Biochemist: What surface of the target does the binder cover?

Structural biologist: A patch of helices and neighbouring strand on a putative pre-16S rRNA nuclease from Rhodothermales, with a hydrophobic centre and charged edges. The structures and outcomes here all reflect how a prediction model sees the interface, and none is a laboratory measurement.

Biochemist: The target sequence, possibly a single domain, is: MHSGRPRIVSVDYGERRVGLSIADPLRMFAQPLDTCSPEAAIEKLVAIHQSETIEVIVIGWPLEEEGSEGCATRHVNEYIRRLLSHMPDVNVVRWDERYTSEEAKVMLRGRSYRGKRGMVDQVAAGIILQEYLDAVSETTSPD

The starting binder, an 84-residue miniprotein, is: NIRKKLKELAKKLAKLKKDKYVSSKKDKKKLERLQKRIDFAFRLLDESGSPEKKRKNEAFAQLFYEVDIPRKVKKLEKIKKERQ

The two are predicted to dock like this:
């Protein structure tokens, strides 16, 4: 039996690299997890699901600027199908990243990323995850 | 230095906690959440581990918590100005 609440993870999908972030057991903070290939990311998520149970995978939803779907969202949908084939009981949430991701990229622009290429991907996943965690917290704690 | 910037943010947050224009129950919960994020950022920086793990934690804290927390603090400061 695994202790603690089921986990929430986030995915910043790319064809060559996937950025992963994970919420702490209390679902308050995004934490860095890994940057790896799409295949290795599935293996890592399956391992986490087996050991701690994943309740939600939050995945960046790369809509076109005008809000329509395109090649990028089709690639994400294909990846979602692969995730669900390995973890059919996990809830996958598509998270609109048009404004969150662009704001994050602007904020990260003047910083040195030499030798930290994978960390940018994990931070992007972390921003997606933190925005999700904040939105859920506001919905469940109305004042 | 990320630690110095986090301390500066903690001071700004402490001032907002005393402010009458940022005093609703909802505002206080947002302030508490941000304080917990600052505290967690310090724990992430202090976490033991391999040199690679420490470098990963430092880079994440610098890129994420140093950038994200100030954005949210600025948001609360803007709300304060609008309510004055």

How do they meet?

Structural biologist: The binder's helix 2 lies against the target's Phe29 and Gln31, while helix 3 covers its Pro32, Met119, Val123 and Ile127. Each candidate carries mutations in the binder and is compared with the reference, the best design so far.

Biochemist: What does R37N + A41L do?

Structural biologist: The modelled interaction gets much weaker, with no reliable pose. In the reference, Arg37 lies against the target's Phe29 and Gln130 and forms a salt bridge with its Asp134. Short, neutral asparagine cannot make that bridge. Ala41 has no stable contact, but the two mutations cannot be separated here.

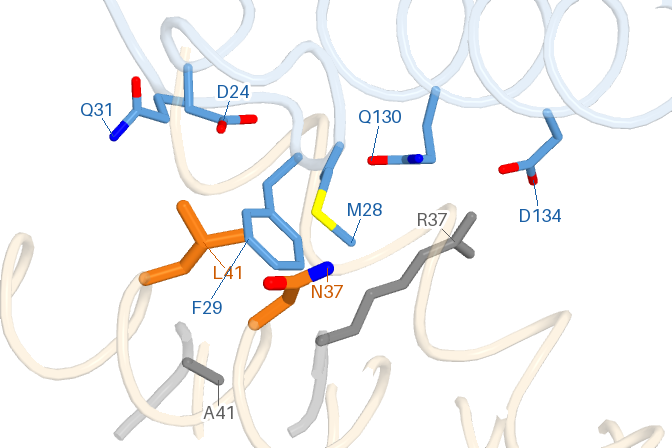
R37N + A41L near the target's Phe29, Gln130 and Asp134, with old side chains gray, new ones orange and target residues blue. Throughout, dashed lines are the polar contacts of just the one model drawn; the text goes by what most predictions agree on, which may be fewer bonds.

Biochemist: And F60L + F64M, in helix 3?

Structural biologist: That is predicted to be very harmful, and the binder finds no convincing placement. Phe60 spans the target's Ala30, Gln31, Pro32, Met119 and Val123, while Phe64 covers its Val123, Gly126, Ile127 and Gln130. Both replacements are hydrophobic, so the size and flatness of one or both rings probably matter.

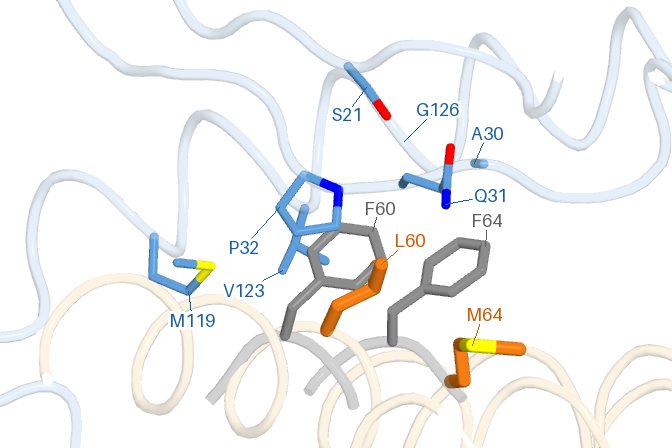
F60L + F64M beside the target's Pro32, Met119 and Val123.

Biochemist: How does K56Y + E66K fare?

Structural biologist: The modelled interaction gets weaker and the pose becomes uncertain. Lys56 normally rests on the target's Pro32 and Met119 and hydrogen-bonds to its Leu33 backbone, which a rigid tyrosine may not manage. Glu66 pairs with the target's Arg111, so lysine there would turn attraction into repulsion.

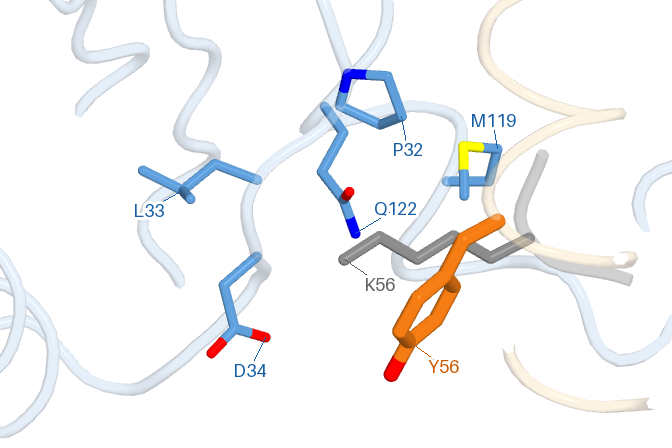
K56Y near the target's Pro32, Leu33 and Met119.

Biochemist: What about K30F + F40L, in helix 2?

Structural biologist: The predicted harm is large, leaving no dependable pose. Lys30 only grazes the target's Glu138, whereas Phe40 sits against its Phe29 and Gln31. Branched leucine may fit that surface poorly, though exposing a phenylalanine at position 30 could also contribute.

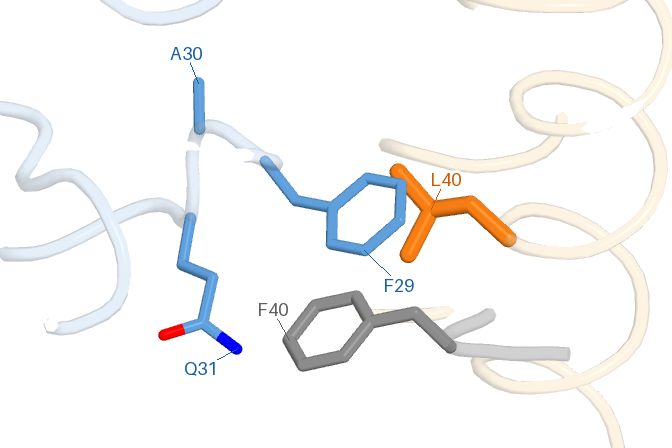
F40L beside the target's Phe29, Ala30 and Gln31.

Biochemist: What happens with R37D alone?

Structural biologist: The modelled interaction gets far weaker, and no trustworthy pose emerges. Aspartate gives up arginine's reach and brings a negative charge toward the target's Asp134, its former salt-bridge partner. That plausibly destabilizes this arrangement.

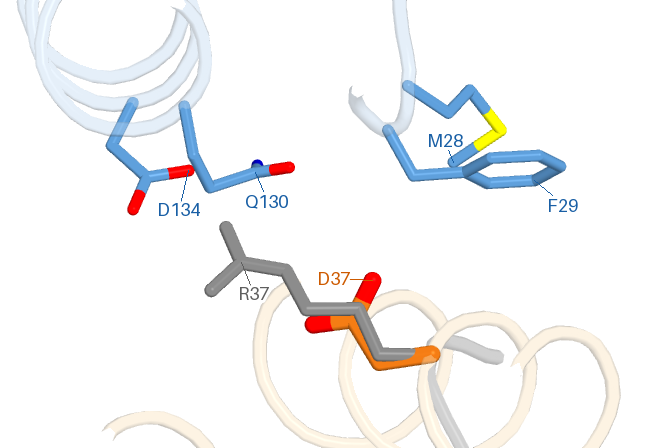
R37D near the target's Phe29, Gln130 and Asp134.

Biochemist: And R37D + K56S?

Structural biologist: Together they are predicted to be harmless, though no better, so the reference stays. The binder shifts: Asp37 just brushes the target's Phe29, and Ser56 keeps only the contact with its Pro32. The binder's Arg33 gains a hydrogen bond to the target's Met28 backbone, and its Leu44 and Glu47 engage the target's Gln31. K56S apparently permits a pose that can do without Arg37.

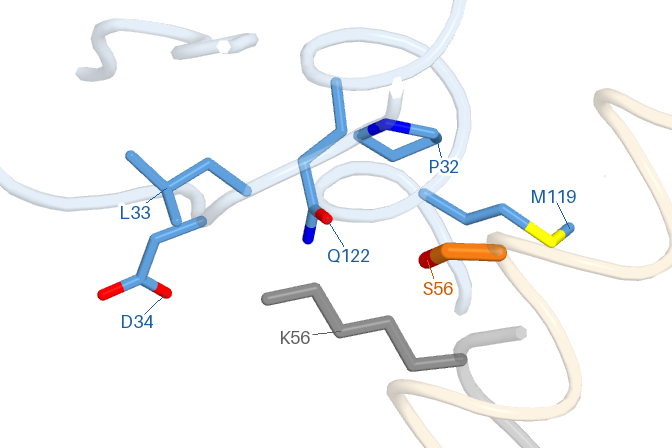
K56S near the target's Pro32, Leu33 and Met119.

Biochemist: Where does K56L + F64E lead?

Structural biologist: To a much weaker modelled interaction, without a credible pose. Leucine's side chain cannot hydrogen-bond to the target's Leu33, but neither does Ser56 in the previous candidate. I therefore suspect Glu64, which replaces a ring with a charge against the target's hydrophobic Val123 and Ile127.

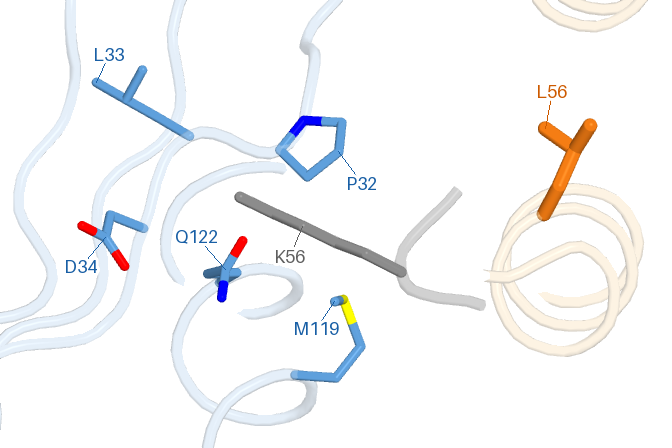
K56L beside the target's Pro32, Leu33 and Met119.

Biochemist: What is the outcome of R43N + E66Y?

Structural biologist: It is predicted to be harmful, and the placement is again unreliable. Arg43 hardly reaches the target's Phe29, so the more obvious loss is the salt bridge from Glu66 to the target's Arg111, which neutral tyrosine cannot form. Neither mutation is isolated, however.

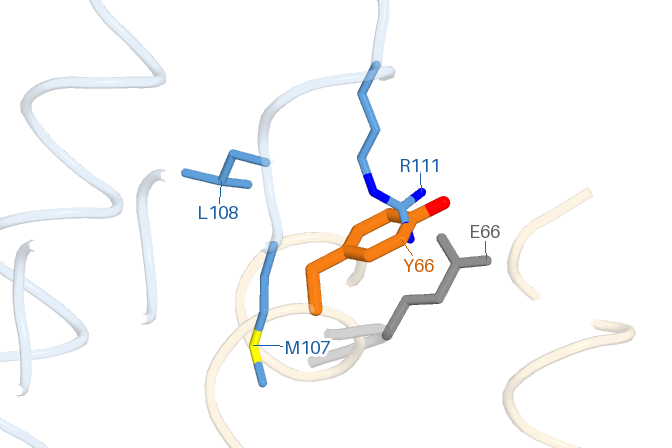
E66Y near the target's Met107, Leu108 and Arg111.

Biochemist: How about K26F + Y65F?

Structural biologist: The modelled interaction gets weaker. Lys26 lies against the target's terminal Asp143 and Tyr65 skims its Ala30, but neither phenylalanine holds a contact, although the binder's Lys30 settles against the target's Glu138. Stripping polar groups from the rim may cost something without burying anything in return.

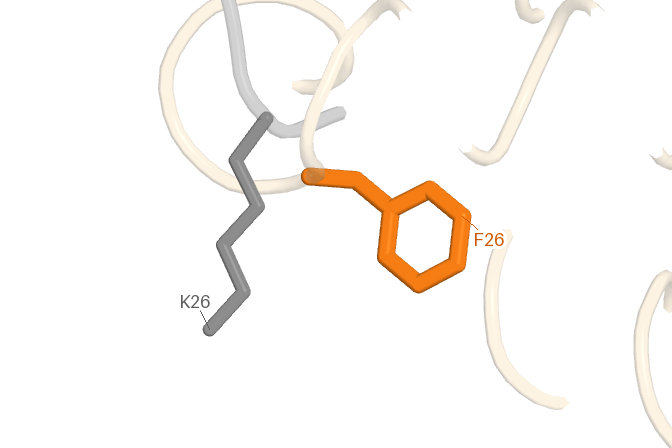
K26F, with no target residue near enough to be drawn.

Biochemist: What does F40M + A41L do?

Structural biologist: The modelled interaction gets much stronger, and this candidate becomes the reference. Where Phe40 touches the target's Phe29 and Gln31, Met40 reaches its Phe29, Ala30 and Gln130. The binder's Arg43 now meets the target's Met28 and Phe29, and its Leu44 meets Gln31, while its Lys36 and Arg37 leave Phe29. Flexible methionine may let helix 2 seat better. Leu41 has no lasting target contact but could support the helix, so the credit belongs to the pair.

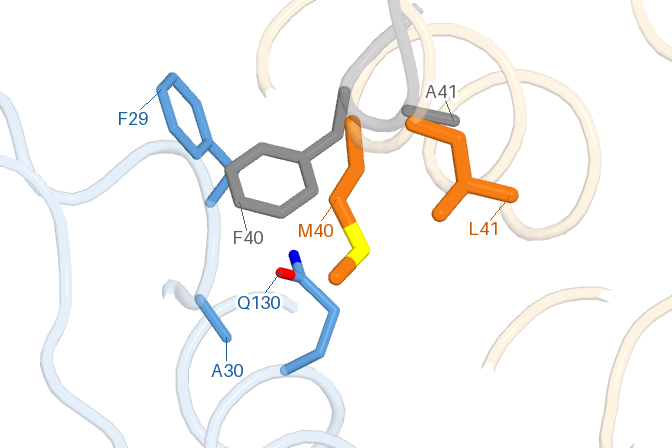
F40M + A41L near the target's Phe29, Ala30 and Gln130.

Biochemist: On that background, what about A59E?

Structural biologist: It is predicted to be very harmful, with no well-defined pose. Ala59 lightly touches the target's Met119. A larger, charged side chain might be awkward there, but so slight a contact hardly explains so large a loss.

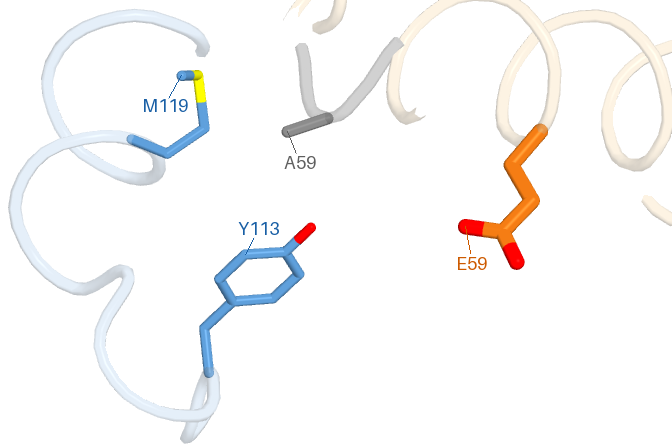
A59E near the target's Tyr113 and Met119.

Biochemist: And R37T + F60S?

Structural biologist: The modelled interaction gets far weaker and the binder moves. Phe60 reaches from the target's Gln31 and Pro32 across to its Met119, Gln122, Val123 and Gly126, whereas little Ser60 only skims the strand. Thr37 rests on the target's Phe29, and the binder's Arg33 takes over the bridge to Asp134. Emptying the hydrophobic centre is probably the larger cost.

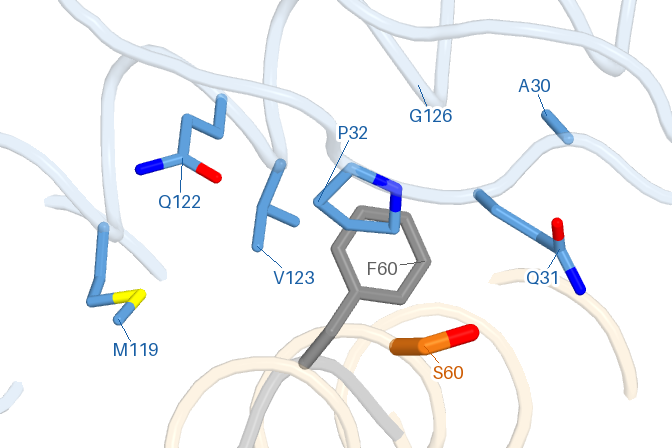
F60S beside the target's Gln31, Pro32, Met119 and Val123.

Biochemist: What comes of P70Q?

Structural biologist: It is predicted to be helpful, and joins F40M + A41L in the reference. Neither residue at position 70 has a stable target contact. Elsewhere, the binder's Arg33 gains contact with the target's Asp134, while its Arg43 loses Met28 and its Phe64 loses Gly126. Those changes explain little. Proline lacks the backbone NH that a helix needs, so glutamine may steady helix 3.

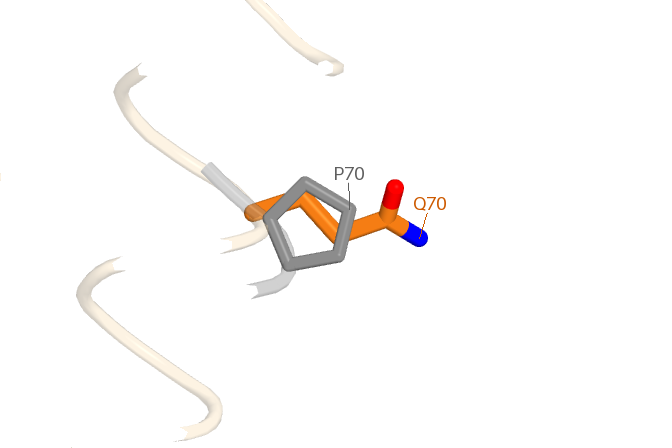
P70Q, with no target residue within drawing range.

Biochemist: How does A59E + L63M compare?

Structural biologist: The pair is predicted to be harmless but brings no gain, so it is not kept. Glu59 rests on the target's Met119, as alanine does. Met63 retains the target's Met119, Val120 and Val123 and trades its Arg111 for Leu108, Tyr113 and Lys116. The binder's Lys56 gains a hydrogen bond to the target's Gln122, but Glu66 loses its salt bridge. Gains and losses may cancel, and glutamate at 59 is tolerated in this setting.

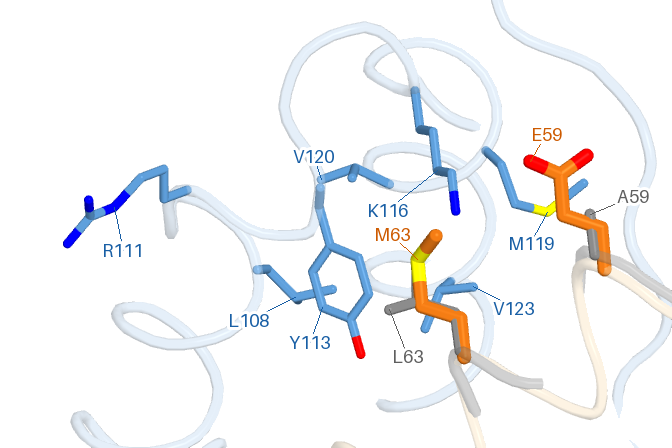
A59E + L63M near the target's Leu108, Tyr113, Met119 and Val123.

Biochemist: What about R33W + K75Q?

Structural biologist: The modelled interaction gets weaker. Arg33 lies against the target's Asp134 and bridges to its Glu138, while Trp33 merely brushes Asp134. Gln75 loses lysine's faint contact with the target's Glu103, and the binder's Lys29 leaves Glu138. Both mutations remove positive charge near acidic residues, which probably explains the loss.

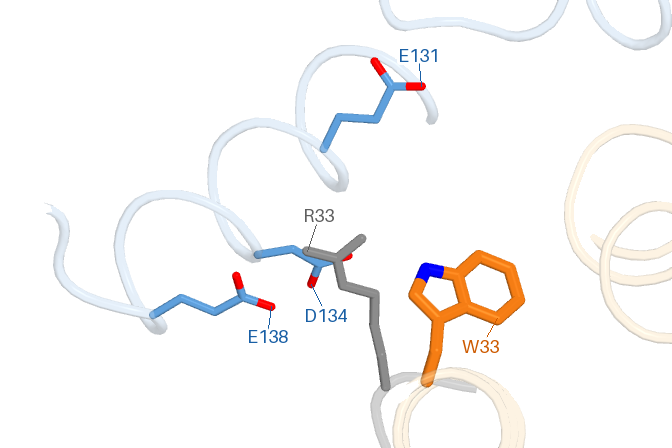
R33W near the target's Glu131, Asp134 and Glu138.

Biochemist: And R37N + L44K?

Structural biologist: That is predicted to be very harmful. Asn37 keeps the target's Gln130 but loses the bridge to its Asp134. Leu44 covers the target's Gln31 and Pro32, while Lys44 holds only Pro32. The binder's Lys56 also loses its hydrogen bond to the target's Leu33, and its Phe60 loses Gln31, suggesting a looser grip on the strand.

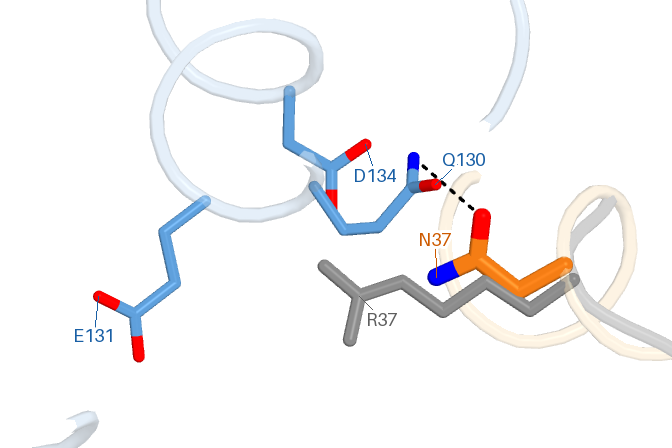
R37N near the target's Gln130, Glu131 and Asp134.

Biochemist: What does K20P + R37N give?

Structural biologist: A weaker modelled interaction, though the drop is smaller. Position 20 is in a loop and has no steady target contact before or after. Asn37 only grazes the target's Gln130 and Asp134, so the missing salt bridge is the likely cause. The comparison also hints that Lys44 adds to the previous candidate's loss.

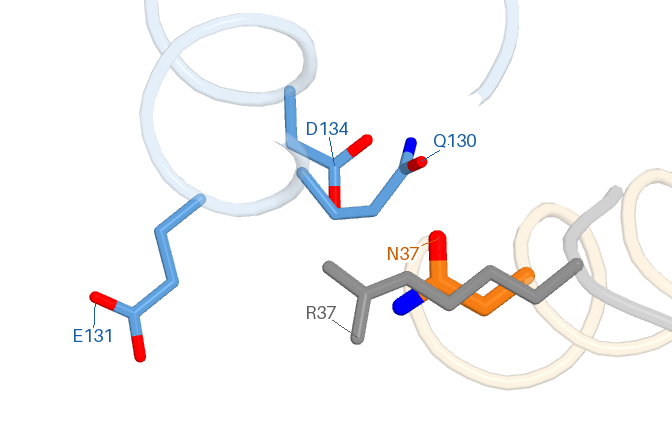
R37N beside the target's Gln130, Glu131 and Asp134.

Biochemist: How does M40I + L44I fare?

Structural biologist: The modelled interaction gets much weaker. Ile40 still touches the target's Phe29, like Met40, but Ile44 moves from its Gln31 and Pro32 to Phe29, and the binder's Phe64 loses the target's Val123. Isoleucine branches next to the backbone and suits helices less well, so shape seems to count as well as hydrophobicity.

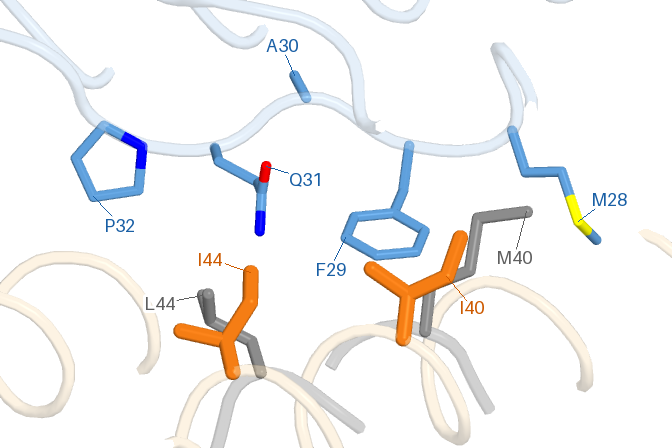
M40I + L44I near the target's Phe29, Gln31 and Pro32.

Biochemist: And K5E + A59E?

Structural biologist: They are predicted to be harmless, with no improvement, and the reference stands. Position 5, in helix 1, has no stable target contact either way. Glu59 again rests on the target's Met119, while the binder's Lys56 bonds to the target's Gln122 and its Lys29 leaves Glu138. Both candidates that tolerate A59E contain Gln70, but each has another mutation too, so the reason remains uncertain.

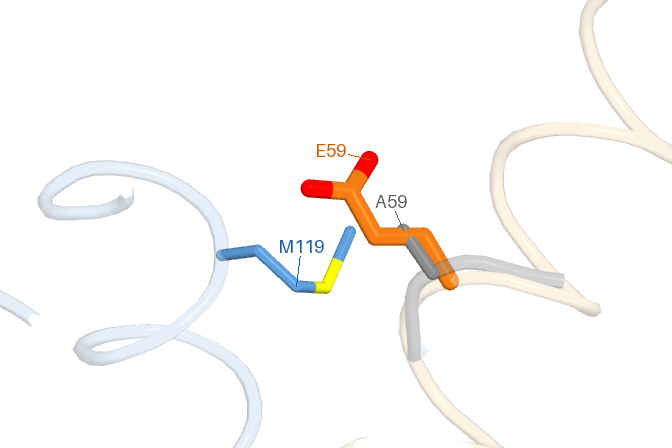
A59E beside the target's Met119.

Biochemist: Which design is best overall?

Structural biologist: The one carrying F40M + A41L + P70Q. Its modelled interaction is much stronger than the starting design's, and its interface is confidently predicted. Its sequence is: NIRKKLKELAKKLAKLKKDKYVSSKKDKKKLERLQKRIDMLFRLLDESGSPEKKRKNEAFAQLFYEVDIQRKVKKLEKIKKERQ

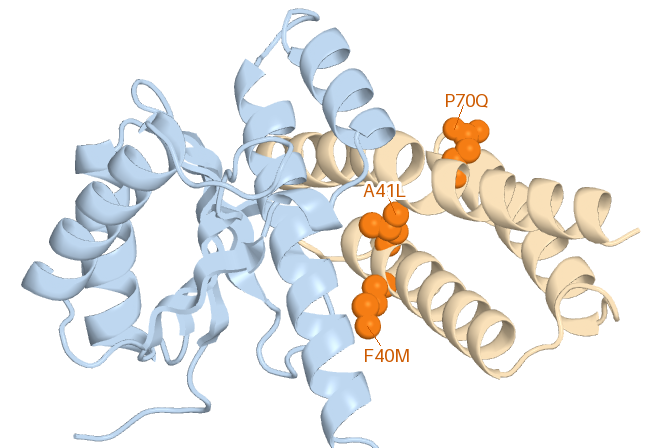
The final complex, with the target pale blue, the binder pale orange and the mutated side chains as orange spheres.

Biochemist: So what does this target want from a binder?

Structural biologist: The predictions favor a hydrophobic centre, with aromatic rings at binder positions 60 and 64 and leucine or methionine at 63, covering the target's Pro32, Met119, Val123 and Ile127. They favor flexible Met40, accompanied by Leu41, against the target's Phe29, and Leu44 on its Gln31 and Pro32. At the edges, the binder's Arg33 and Arg37 suit the target's Glu138 and Asp134, Glu66 complements its Arg111, and Lys56 reaches its Leu33 backbone, although some candidates do without certain of these links.

The predictions argue against small or charged replacements for the central rings, isoleucines at 40 and 44 together, proline at 70 and, in most settings, losing positive charge opposite the acidic edge. Most of this evidence comes from paired mutations, so the share of any one position is an inference.